# An antibody Fv against the helical face of a Hyphomicrobiales toxin

The binder covered a mostly helical surface of a toxin from Hyphomicrobiales, where exposed hydrophobic side chains lay among acidic and amide groups. All structures and effects on binding described here were computed, not measured.

Target sequence: MRFDGYQLTPLAEADLEEIWVYTLNEWSLEQANSYINNVIDAFEGLRDGSKRDRPTDIRSGYLKYAVGSHVIYFWEDANSLIVVRILHGRMDVGRYL

Starting design: VH: QVQLQESGPGLVKPSETLSLTCTVSGFSSSNLFVHWVRQAPGKGLEWLGVIFEDGTTYYNTPFTSRLTISVDTSKNQFSLKLSSVTAADTAVYYCARLSGFRSTHWGQGTLVTVSS VL: EIVLTQSPDFQSVTPKEKVTITCRASQSVKMFFHWYQQKPDQSPKLLIKHISTRVSGIPSRFSGSGSGTDFTLTINSLEAEDAATYYCQQNNVLQSTFGQGTKLEIK

Here is the predicted structure of the unmutated complex.
Amino acid sequence: MRFDGYQLTPLAEADLEEIWVYTLNEWSLEQANSYINNVIDAFEGLRDGSKRDRPTDIRSGYLKYAVGSHVIYFWEDANSLIVVRILHGRMDVGRYL
Amino acid sequence: QVQLQESGPGLVKPSETLSLTCTVSGFSSSNLFVHWVRQAPGKGLEWLGVIFEDGTTYYNTPFTSRLTISVDTSKNQFSLKLSSVTAADTAVYYCARLSGFRSTHWGQGTLVTVSS
Amino acid sequence: EIVLTQSPDFQSVTPKEKVTITCRASQSVKMFFHWYQQKPDQSPKLLIKHISTRVSGIPSRFSGSGSGTDFTLTINSLEAEDAATYYCQQNNVLQSTFGQGTKLEIK
Repeated sequence: MRFDGYQLTPLAEADLEEIWVYTLNEWSLEQANSYINNVIDAFEGLRDGSKRDRPTDIRSGYLKYAVGSHVIYFWEDANSLIVVRILHGRMDVGRYL
Repeated sequence: QVQLQESGPGLVKPSETLSLTCTVSGFSSSNLFVHWVRQAPGKGLEWLGVIFEDGTTYYNTPFTSRLTISVDTSKNQFSLKLSSVTAADTAVYYCARLSGFRSTHWGQGTLVTVSS
Repeated sequence: EIVLTQSPDFQSVTPKEKVTITCRASQSVKMFFHWYQQKPDQSPKLLIKHISTRVSGIPSRFSGSGSGTDFTLTINSLEAEDAATYYCQQNNVLQSTFGQGTKLEIK
């Protein structure tokens, strides 16, 4: 296992809610819940090391992982994975991080 | 801080329409939505419906003929109307944000009594 | 409609005891399952979201577990302040539903 656990910042929790509402409004509840399940599965895959992250240009120590149309931005704190933001792939990361 | 506050008359006569307003403050996102939940005295929580800021509404099935939920996004106000009320509609009525992704926010609740 | 059935309806418990409350869904709710606490004359308060994630500020004696249709709330060492009614809730479908509630009293 790469990390002992994971947790989301309040901003990352708000990002998840925004994704859910958007997907619900544009598609369906089933698709919104399926997409959210995929994002949360990515958190677990990053935590246990089965999914591979990438360094980011923004700040040393930040990592990223693409899932669907979004990118998970995270770092390690005390052997935990800290999900900082979950942003659409076309967003300007510097404004949001 | 997100805050929700219910308001409306506490007493409604049978066969009339129960009318409530929920005012939301402290919310800065474009994803505003509100649930309505009620609780009869000494009973459990009963979900009534949800409305999104674009006016899209979903109702609990037994209420579809009597319940109307609406929104005025310019005032961050959500309204509930329940027609043809009986004593069985006596309850504390809550408005709430029940996303499950971040902290939930509940109003303090308002008791509505249906009585002659 | 997804029906949530809690057990027990009522339990009188001694402080420091372990309490287990169960909730069964009539069909799978996946991870879209939550636990609330409601004290007399108060609005409900979210305790645990998405089966097992404790909300910030909730004591570690509260834990949730389960999957699909069968869920459990555990209070590992009951304190007097935990006397309340507990509700499960699902939002896997837009017609959200609550369990009928479990009332805990202190002996």

Binder residues carry H: for the heavy chain or L: for the light chain, and target residues have no prefix. Numbering is sequential along each chain.

The hydrophobic part of the surface included Leu16, Trp20, Val21, Leu24, Leu29, Ile36 and Ile40. In the starting design, which served as the first lead, CDR-H3 met both this patch and acidic Glu17, while the framework residue L:Lys49 formed a salt bridge with Glu13.

## CDR-H3 and the surrounding loops

Round 1 evaluated H:phenylalanine 52 to isoleucine, H:arginine 97 to tryptophan, H:phenylalanine 101 to tryptophan and L:asparagine 92 to serine. H:Phe52 had rested on Leu24, H:Arg97 had paired with Glu17, and H:Phe101 had sat among Leu16, Glu17, Trp20 and Ile36. L:Asn92 had shared a backbone hydrogen bond with Asn33. This binder was predicted to bind more weakly than the current lead. It could not be placed reliably, so loss of the salt bridge was only one plausible cause.

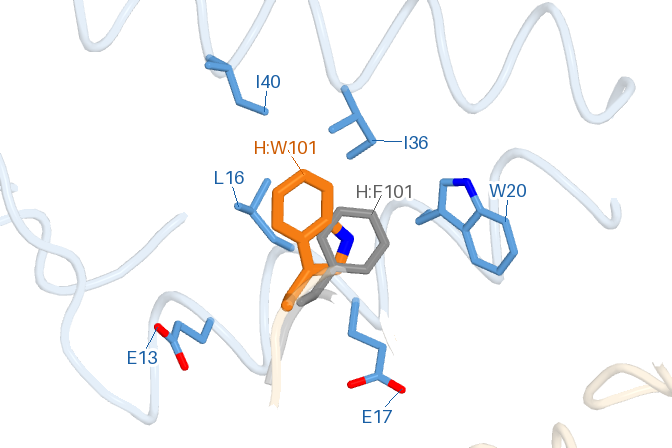
H:Phenylalanine 101 to tryptophan near Leu16, Glu17, Trp20 and Ile36, with the old side chain gray, the new one orange and target residues blue. Each close-up shows one of several predicted models, with close polar atoms joined by dashes; some don't hold up in repeat predictions, and the text doesn't count them.

Round 2 changed H:phenylalanine 33 to leucine, where the ring had covered Glu17 and Val21, and L:asparagine 92 to aspartate, at the bond to Asn33. In the computational screen, the pair was predicted to weaken binding. No dependable structure emerged, but leucine offered less surface, and an added negative charge may have suited this acidic face poorly.

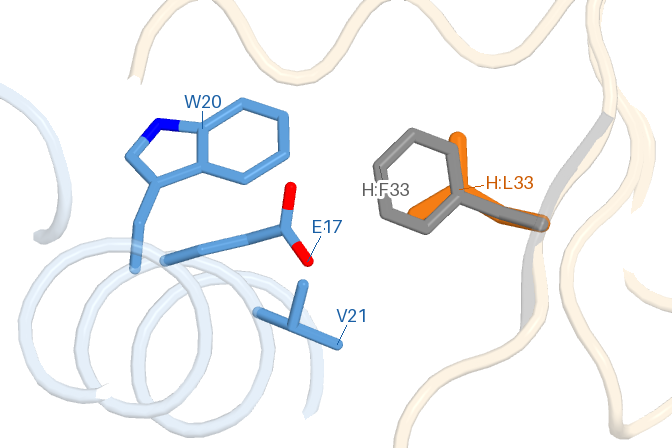
H:Phenylalanine 33 to leucine beside Glu17, Trp20 and Val21.

Round 3 examined H:tyrosine 58 to histidine and L:methionine 31 to isoleucine. The tyrosine had made no consistent contact, and the methionine had leaned on Ile40. Modelled binding was diminished. The variant's placement was uncertain, and the earlier contacts did not explain the loss.

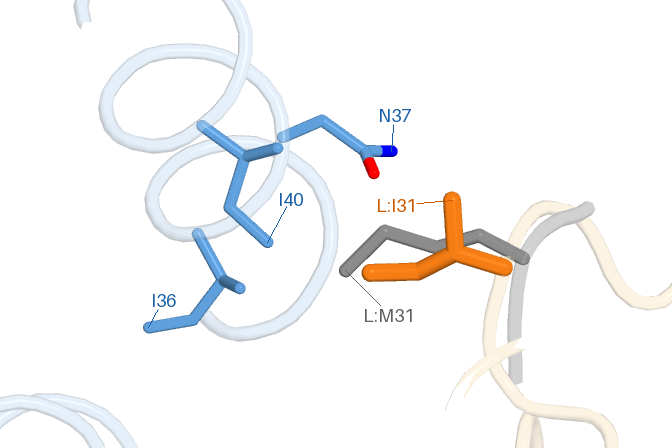
L:Methionine 31 to isoleucine beside Ile36, Asn37 and Ile40.

Round 4 combined H:arginine 97 to histidine with H:serine 99 to arginine. Both old residues had held Glu17, the arginine by a salt bridge and the serine by a hydrogen bond and close packing. Predicted binding worsened sharply, leaving no trustworthy pose. Histidine is mostly neutral, and an arginine in place of the small serine was probably badly positioned to restore the charge pair.

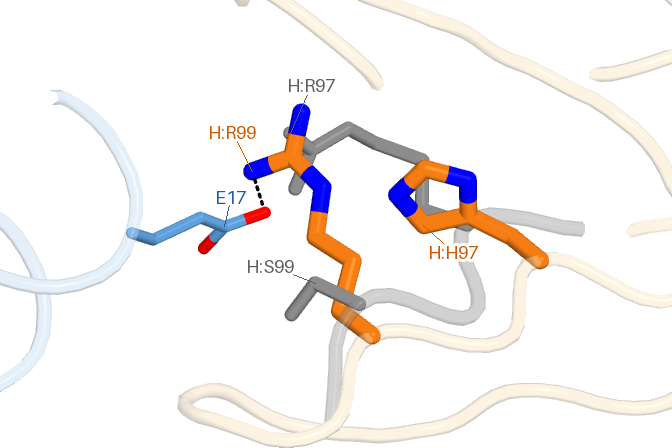
H:Serine 99 to arginine and H:arginine 97 to histidine around Glu17.

Round 5 introduced H:serine 30 to glycine, H:serine 99 to arginine, H:phenylalanine 101 to leucine and L:phenylalanine 32 to proline. H:Ser30 had grazed Glu18, H:Ser99 had bonded to Glu17, H:Phe101 had filled the central patch, and L:Phe32 had lain along Asn33, Ile36 and Asn37. The expected effect on affinity was severely detrimental. New contacts could not be assigned, though removing both rings plausibly cost much of the hydrophobic packing.

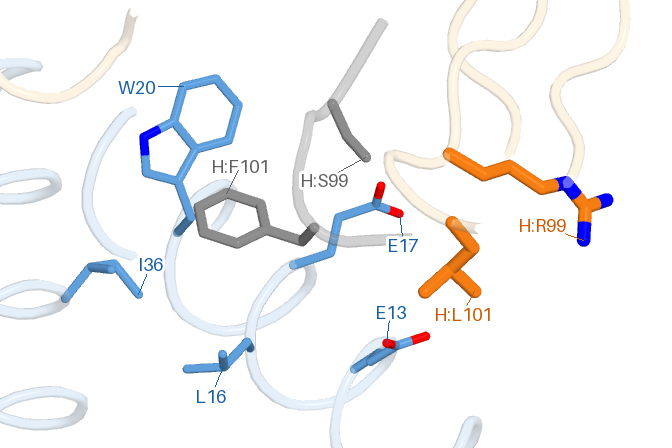
H:Phenylalanine 101 to leucine and H:serine 99 to arginine near Leu16, Glu17, Trp20 and Ile36.

Round 6 evaluated H:phenylalanine 33 to valine, H:phenylalanine 101 to tryptophan, H:arginine 102 to glutamine and L:valine 93 to tyrosine. Both phenylalanines had bordered Glu17, and H:Arg102 had formed a salt bridge with it while touching Ala14. L:Val93 had only brushed Leu29. The variant was computed to bind more weakly than the current lead, in an unresolved orientation. Glutamine could not supply arginine's charge, which may have contributed.

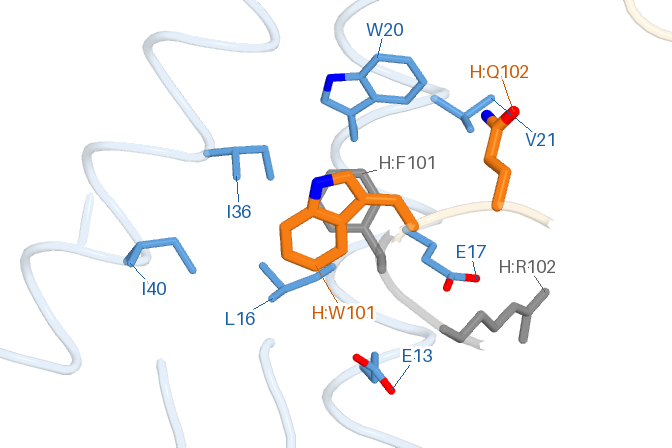
H:Phenylalanine 101 to tryptophan and H:arginine 102 to glutamine near Glu13, Leu16, Glu17 and Trp20.

Round 7 made milder substitutions: H:serine 99 to glycine, H:arginine 102 to lysine, L:methionine 31 to leucine and L:phenylalanine 32 to tyrosine. The heavy-chain pair had engaged Glu17, and the light-chain pair had lined the stretch from Asn33 to Ile40. The set was predicted to weaken binding and gave no reliable complex. Lysine kept the charge, so the hydrogen-bond geometry around Glu17 may also have mattered, although the light-chain changes could equally have been responsible.

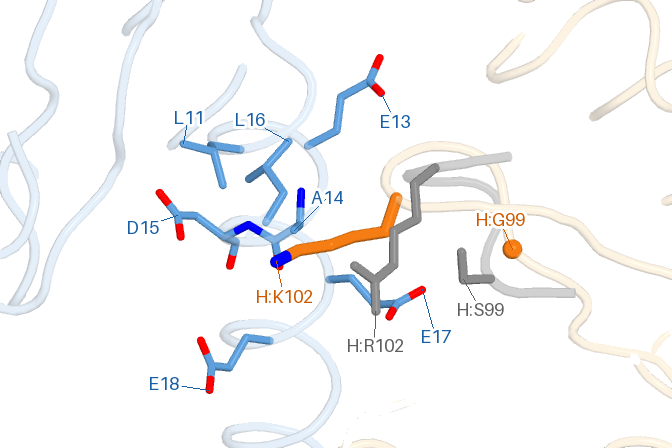
H:Arginine 102 to lysine and H:serine 99 to glycine near Glu13, Ala14, Glu17 and Glu18.

Round 8 examined H:asparagine 31 to isoleucine, H:phenylalanine 101 to leucine, L:phenylalanine 32 to tyrosine and L:valine 93 to methionine. These positions had touched, respectively, Val21, the central patch, the helix around Ile36 and, faintly, Leu29. Computed binding was diminished, and the contacts remained uncertain. Leucine, though hydrophobic, perhaps could not span the patch as a flat ring did.

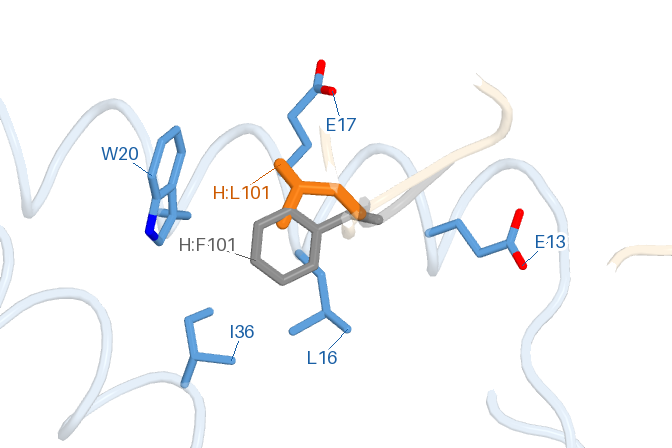
H:Phenylalanine 101 to leucine among Leu16, Glu17, Trp20 and Ile36.

Round 9 brought together H:serine 99 to arginine, H:phenylalanine 101 to tyrosine, L:phenylalanine 32 to tyrosine and L:valine 93 to glutamate. The serine had bonded to Glu17, both rings had met Ile36, and the valine had skimmed Leu29. Predicted binding worsened, with no settled arrangement to inspect. Crowding at Glu17, partly buried hydroxyls and the extra acid were all possible costs.

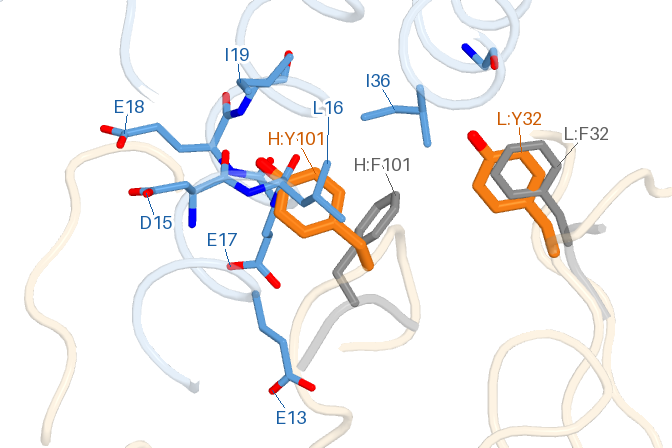
H:Phenylalanine 101 to tyrosine and L:phenylalanine 32 to tyrosine near Leu16, Glu17, Asn33 and Ile36.

Round 10 paired H:phenylalanine 101 to tyrosine, in the central patch, with L:asparagine 92 to leucine, at the backbone bond to Asn33. The expected effect on affinity was strongly detrimental, and the pose was unreliable. A hydroxyl may have fitted the patch poorly, but the same tyrosine had accompanied a smaller loss in round 9, so it did not readily explain the size of this one.

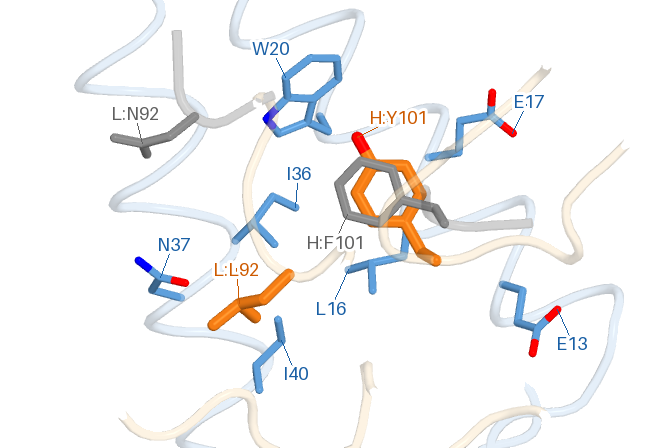
H:Phenylalanine 101 to tyrosine and L:asparagine 92 to leucine near Leu16, Trp20, Ile36 and Asn37.

Round 11 evaluated H:asparagine 31 to phenylalanine, H:phenylalanine 52 to tyrosine, H:phenylalanine 101 to isoleucine and L:phenylalanine 32 to tyrosine. The old residues had covered Val21, Leu24, the central patch and the helix around Ile36, in that order. This binder was predicted to bind far more weakly than the current lead. Its contacts could not be established, but branched isoleucine may have been a poor match for the space the ring had occupied.

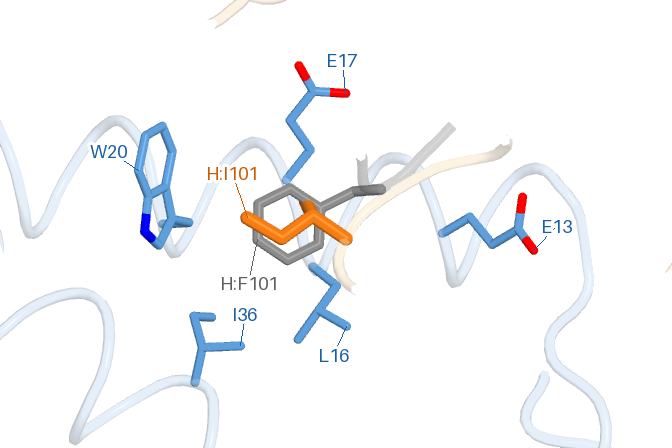
H:Phenylalanine 101 to isoleucine among Leu16, Glu17, Trp20 and Ile36.

Round 12 changed H:asparagine 31 to glutamine, at the Val21 contact, and H:phenylalanine 101 to glutamine, at the central patch. The screen predicted much weaker binding and yielded no credible pose. A polar amide facing Leu16, Trp20 and Ile36 seemed the likelier liability, although neither substitution was tested alone.

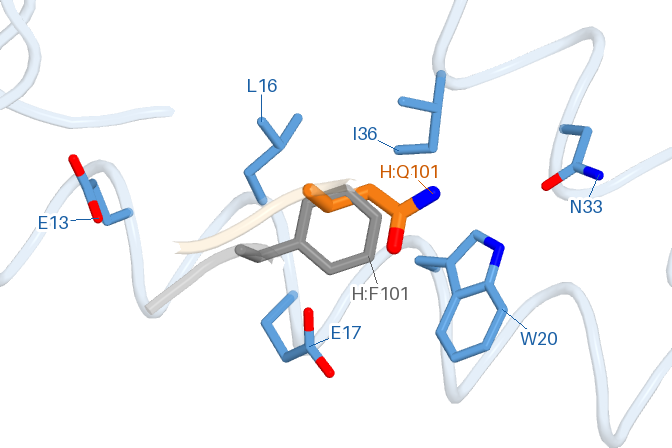
H:Phenylalanine 101 to glutamine near Leu16, Trp20, Asn33 and Ile36.

Round 13 examined H:phenylalanine 33 to glutamine and L:phenylalanine 32 to tyrosine. The first ring had covered Glu17 and Val21, and the second Asn33, Ile36 and Asn37. Modelled binding was greatly diminished, again without a dependable structure. Losing the nonpolar cover over Val21 was one reasonable explanation. The starting design remained the current lead.

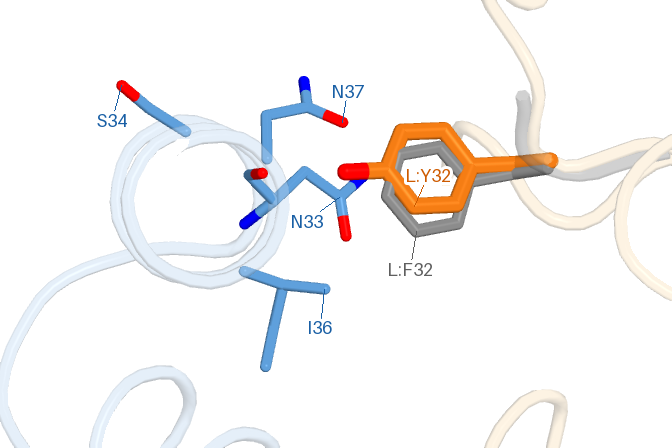
L:Phenylalanine 32 to tyrosine beside Asn33, Ser34, Ile36 and Asn37.

## CDR-H2 and the light-chain edge

Round 14 combined H:aspartate 54 to serine, at a position with no stable contact, and L:methionine 31 to isoleucine, at the Ile40 contact. Predicted binding improved, and this variant became the current lead. H:Ser54 lightly touched Asn25, while L:Ile31 only grazed Ile40, so new packing explained little. Because the same isoleucine had appeared in the weaker variant of round 3, removing a negative charge near an acidic target was a plausible, unproven source of the gain.

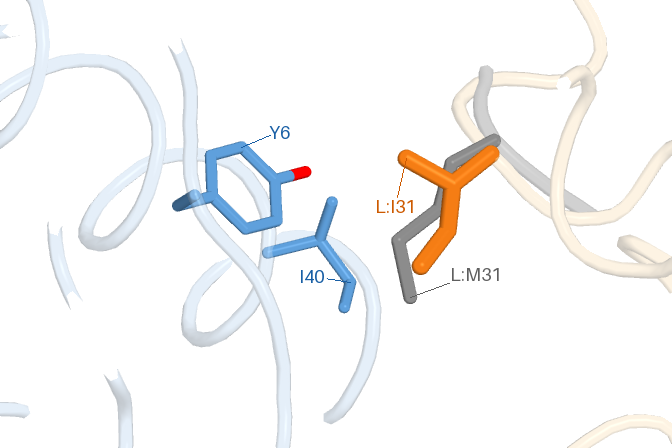
L:Methionine 31 to isoleucine near Tyr6 and Ile40.

Round 15 changed L:isoleucine 31 to tyrosine and L:leucine 94 to phenylalanine. The isoleucine had just reached Ile40, and the leucine had rested on Leu29. The expected effect on affinity was strongly beneficial, and both substitutions were carried forward. L:Tyr31 spread across Tyr6, Leu8 and Ile40, and L:Phe94 met Trp20. Elsewhere, L:His50 gained contact with Glu13, while H:Arg102 lost its packing against Glu17. The larger rings probably buried more hydrophobic surface, though their shares of the gain could not be separated.

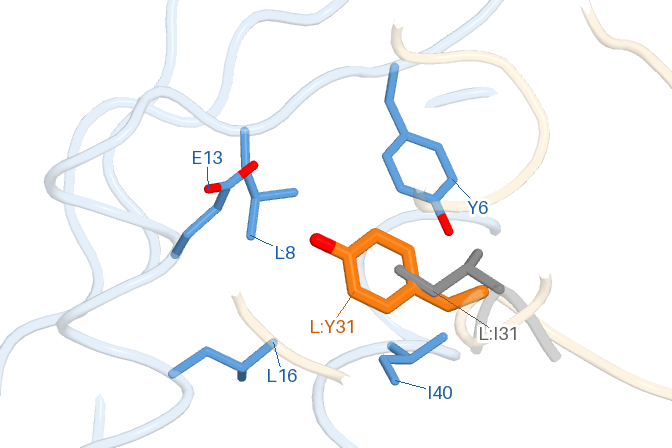
L:Isoleucine 31 to tyrosine near Tyr6, Leu8 and Ile40.

Round 16 evaluated H:leucine 32 to asparagine, H:tyrosine 58 to histidine, L:tyrosine 31 to methionine and L:phenylalanine 94 to isoleucine. H:Leu32 had made no lasting contact, whereas H:Tyr58 by now lay against Leu29. L:Tyr31 had covered Tyr6, Leu8 and Ile40, and L:Phe94 had touched Trp20. The variant was predicted to bind far more weakly than the current lead and was dropped. It could not be positioned with confidence, but lost aromatic packing was a likely contributor. Histidine at H:58 had also featured in the loss of round 3.

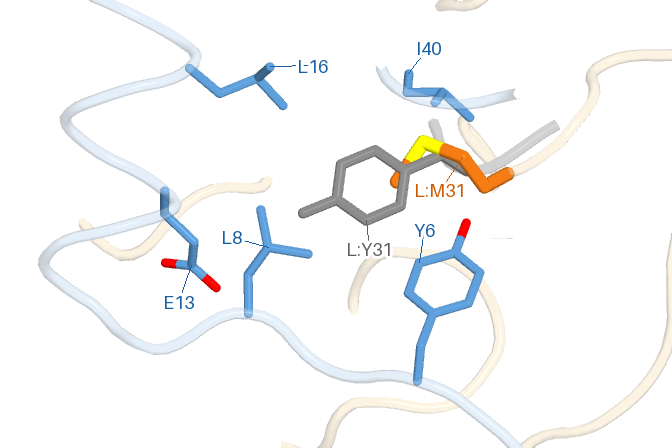
L:Tyrosine 31 to methionine near Tyr6, Leu8 and Ile40.

Round 17 paired L:lysine 30 to isoleucine with L:phenylalanine 32 to valine. In the current lead, the lysine had lain against Ile40 and formed a salt bridge with Asp41, and the ring had covered Ile36 and Ile40. The pair was predicted to weaken binding greatly and was not kept. L:Ile30 only brushed Asn37 and Ile40, L:Val32 held no regular contact, and H:Phe52 lost its packing against Trp20. The shorter side chains apparently gave up both a charge pair and hydrophobic contact, with little in return.

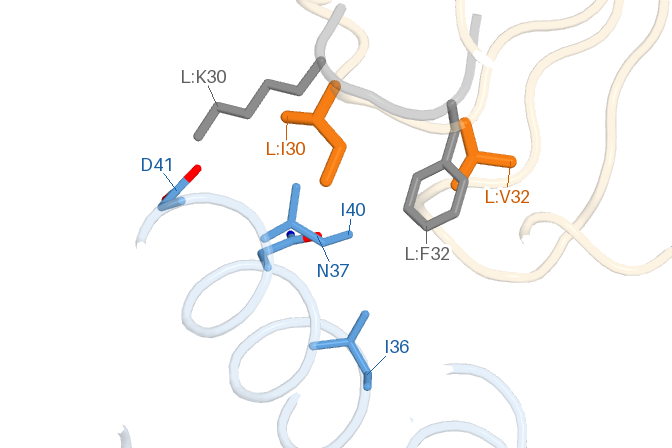
L:Lysine 30 to isoleucine and L:phenylalanine 32 to valine beside Ile36, Asn37, Ile40 and Asp41.

Round 18 examined H:threonine 56 to isoleucine, H:glycine 100 to proline, L:tyrosine 31 to isoleucine and L:asparagine 92 to phenylalanine. Of these, only the tyrosine had made steady contacts in the current lead, with Tyr6, Leu8 and Ile40. Modelled binding was enhanced, and all four were kept. H:Ile56 settled against Leu24, H:Pro100 against Trp20 and L:Phe92 against Asn37, while L:Ile31 retained only Ile40.

H:Ser54 also gained a hydrogen bond to Asn25, and packing returned between H:Phe33 and Val21 and between H:Arg102 and Glu17. L:His50 lost Glu13, and L:Phe94 lost Trp20. Packing from previously idle positions probably outweighed these losses, and proline may have stiffened CDR-H3, but no single substitution could be credited.

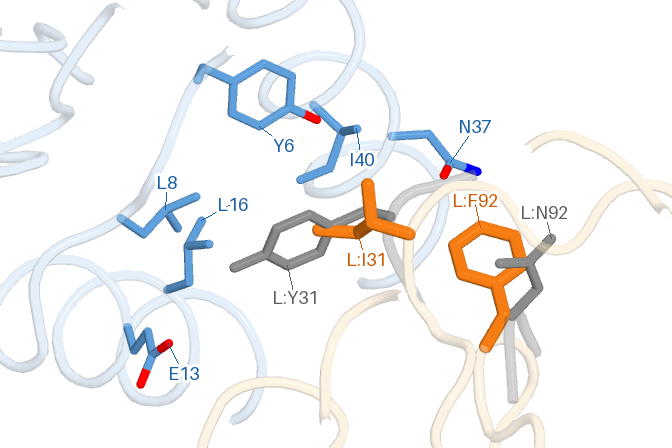
L:Tyrosine 31 to isoleucine and L:asparagine 92 to phenylalanine near Tyr6, Leu8, Asn37 and Ile40.

## The whole interface

The round 18 design was the best overall, with a confidently modelled interface and far stronger predicted binding than the start. It differed from the start by H:Ser54, H:Ile56, H:Pro100, L:Ile31, L:Phe92 and L:Phe94.

Final design: VH: QVQLQESGPGLVKPSETLSLTCTVSGFSSSNLFVHWVRQAPGKGLEWLGVIFESGITYYNTPFTSRLTISVDTSKNQFSLKLSSVTAADTAVYYCARLSPFRSTHWGQGTLVTVSS VL: EIVLTQSPDFQSVTPKEKVTITCRASQSVKIFFHWYQQKPDQSPKLLIKHISTRVSGIPSRFSGSGSGTDFTLTINSLEAEDAATYYCQQNFVFQSTFGQGTKLEIK

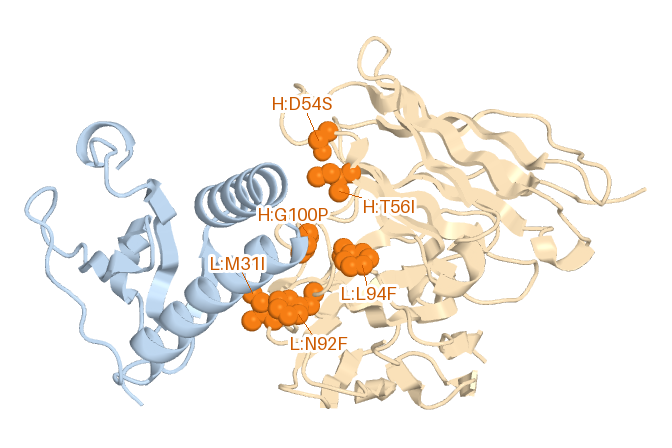
The final complex, with the target pale blue, the binder pale orange and side chains that differ from the start as orange spheres.

The predictions favored an aromatic core, with H:Phe101 among Leu16, Trp20 and Ile36, H:Phe33 and H:Phe52 along Trp20, Val21 and Leu24, and L:Phe32 at Ile40. They also favored partners for the target's acids: H:Arg97, H:Arg102 and a small H:Ser99 for Glu17, and L:Lys30 for Asp41. L:Lys49 paired with Glu13 but was never varied.

Around that core, the preferred design placed a small, neutral hydrogen-bonding residue at H:54 and nonpolar side chains at H:56 and H:100. Rings at H:58 and L:94 covered Leu29, and another at L:92 met Asn37. Both tyrosine and isoleucine at L:31 appeared in improved designs.

The predictions disfavored every variant that replaced a core phenylalanine, even with tyrosine, as well as those that disturbed the partners of Glu17 or added an acid to CDR-L3. Since substitutions always came in groups, these preferences were firmer as a pattern than at any one position: the models favored keeping the core and its charge pairs while extending packing around them.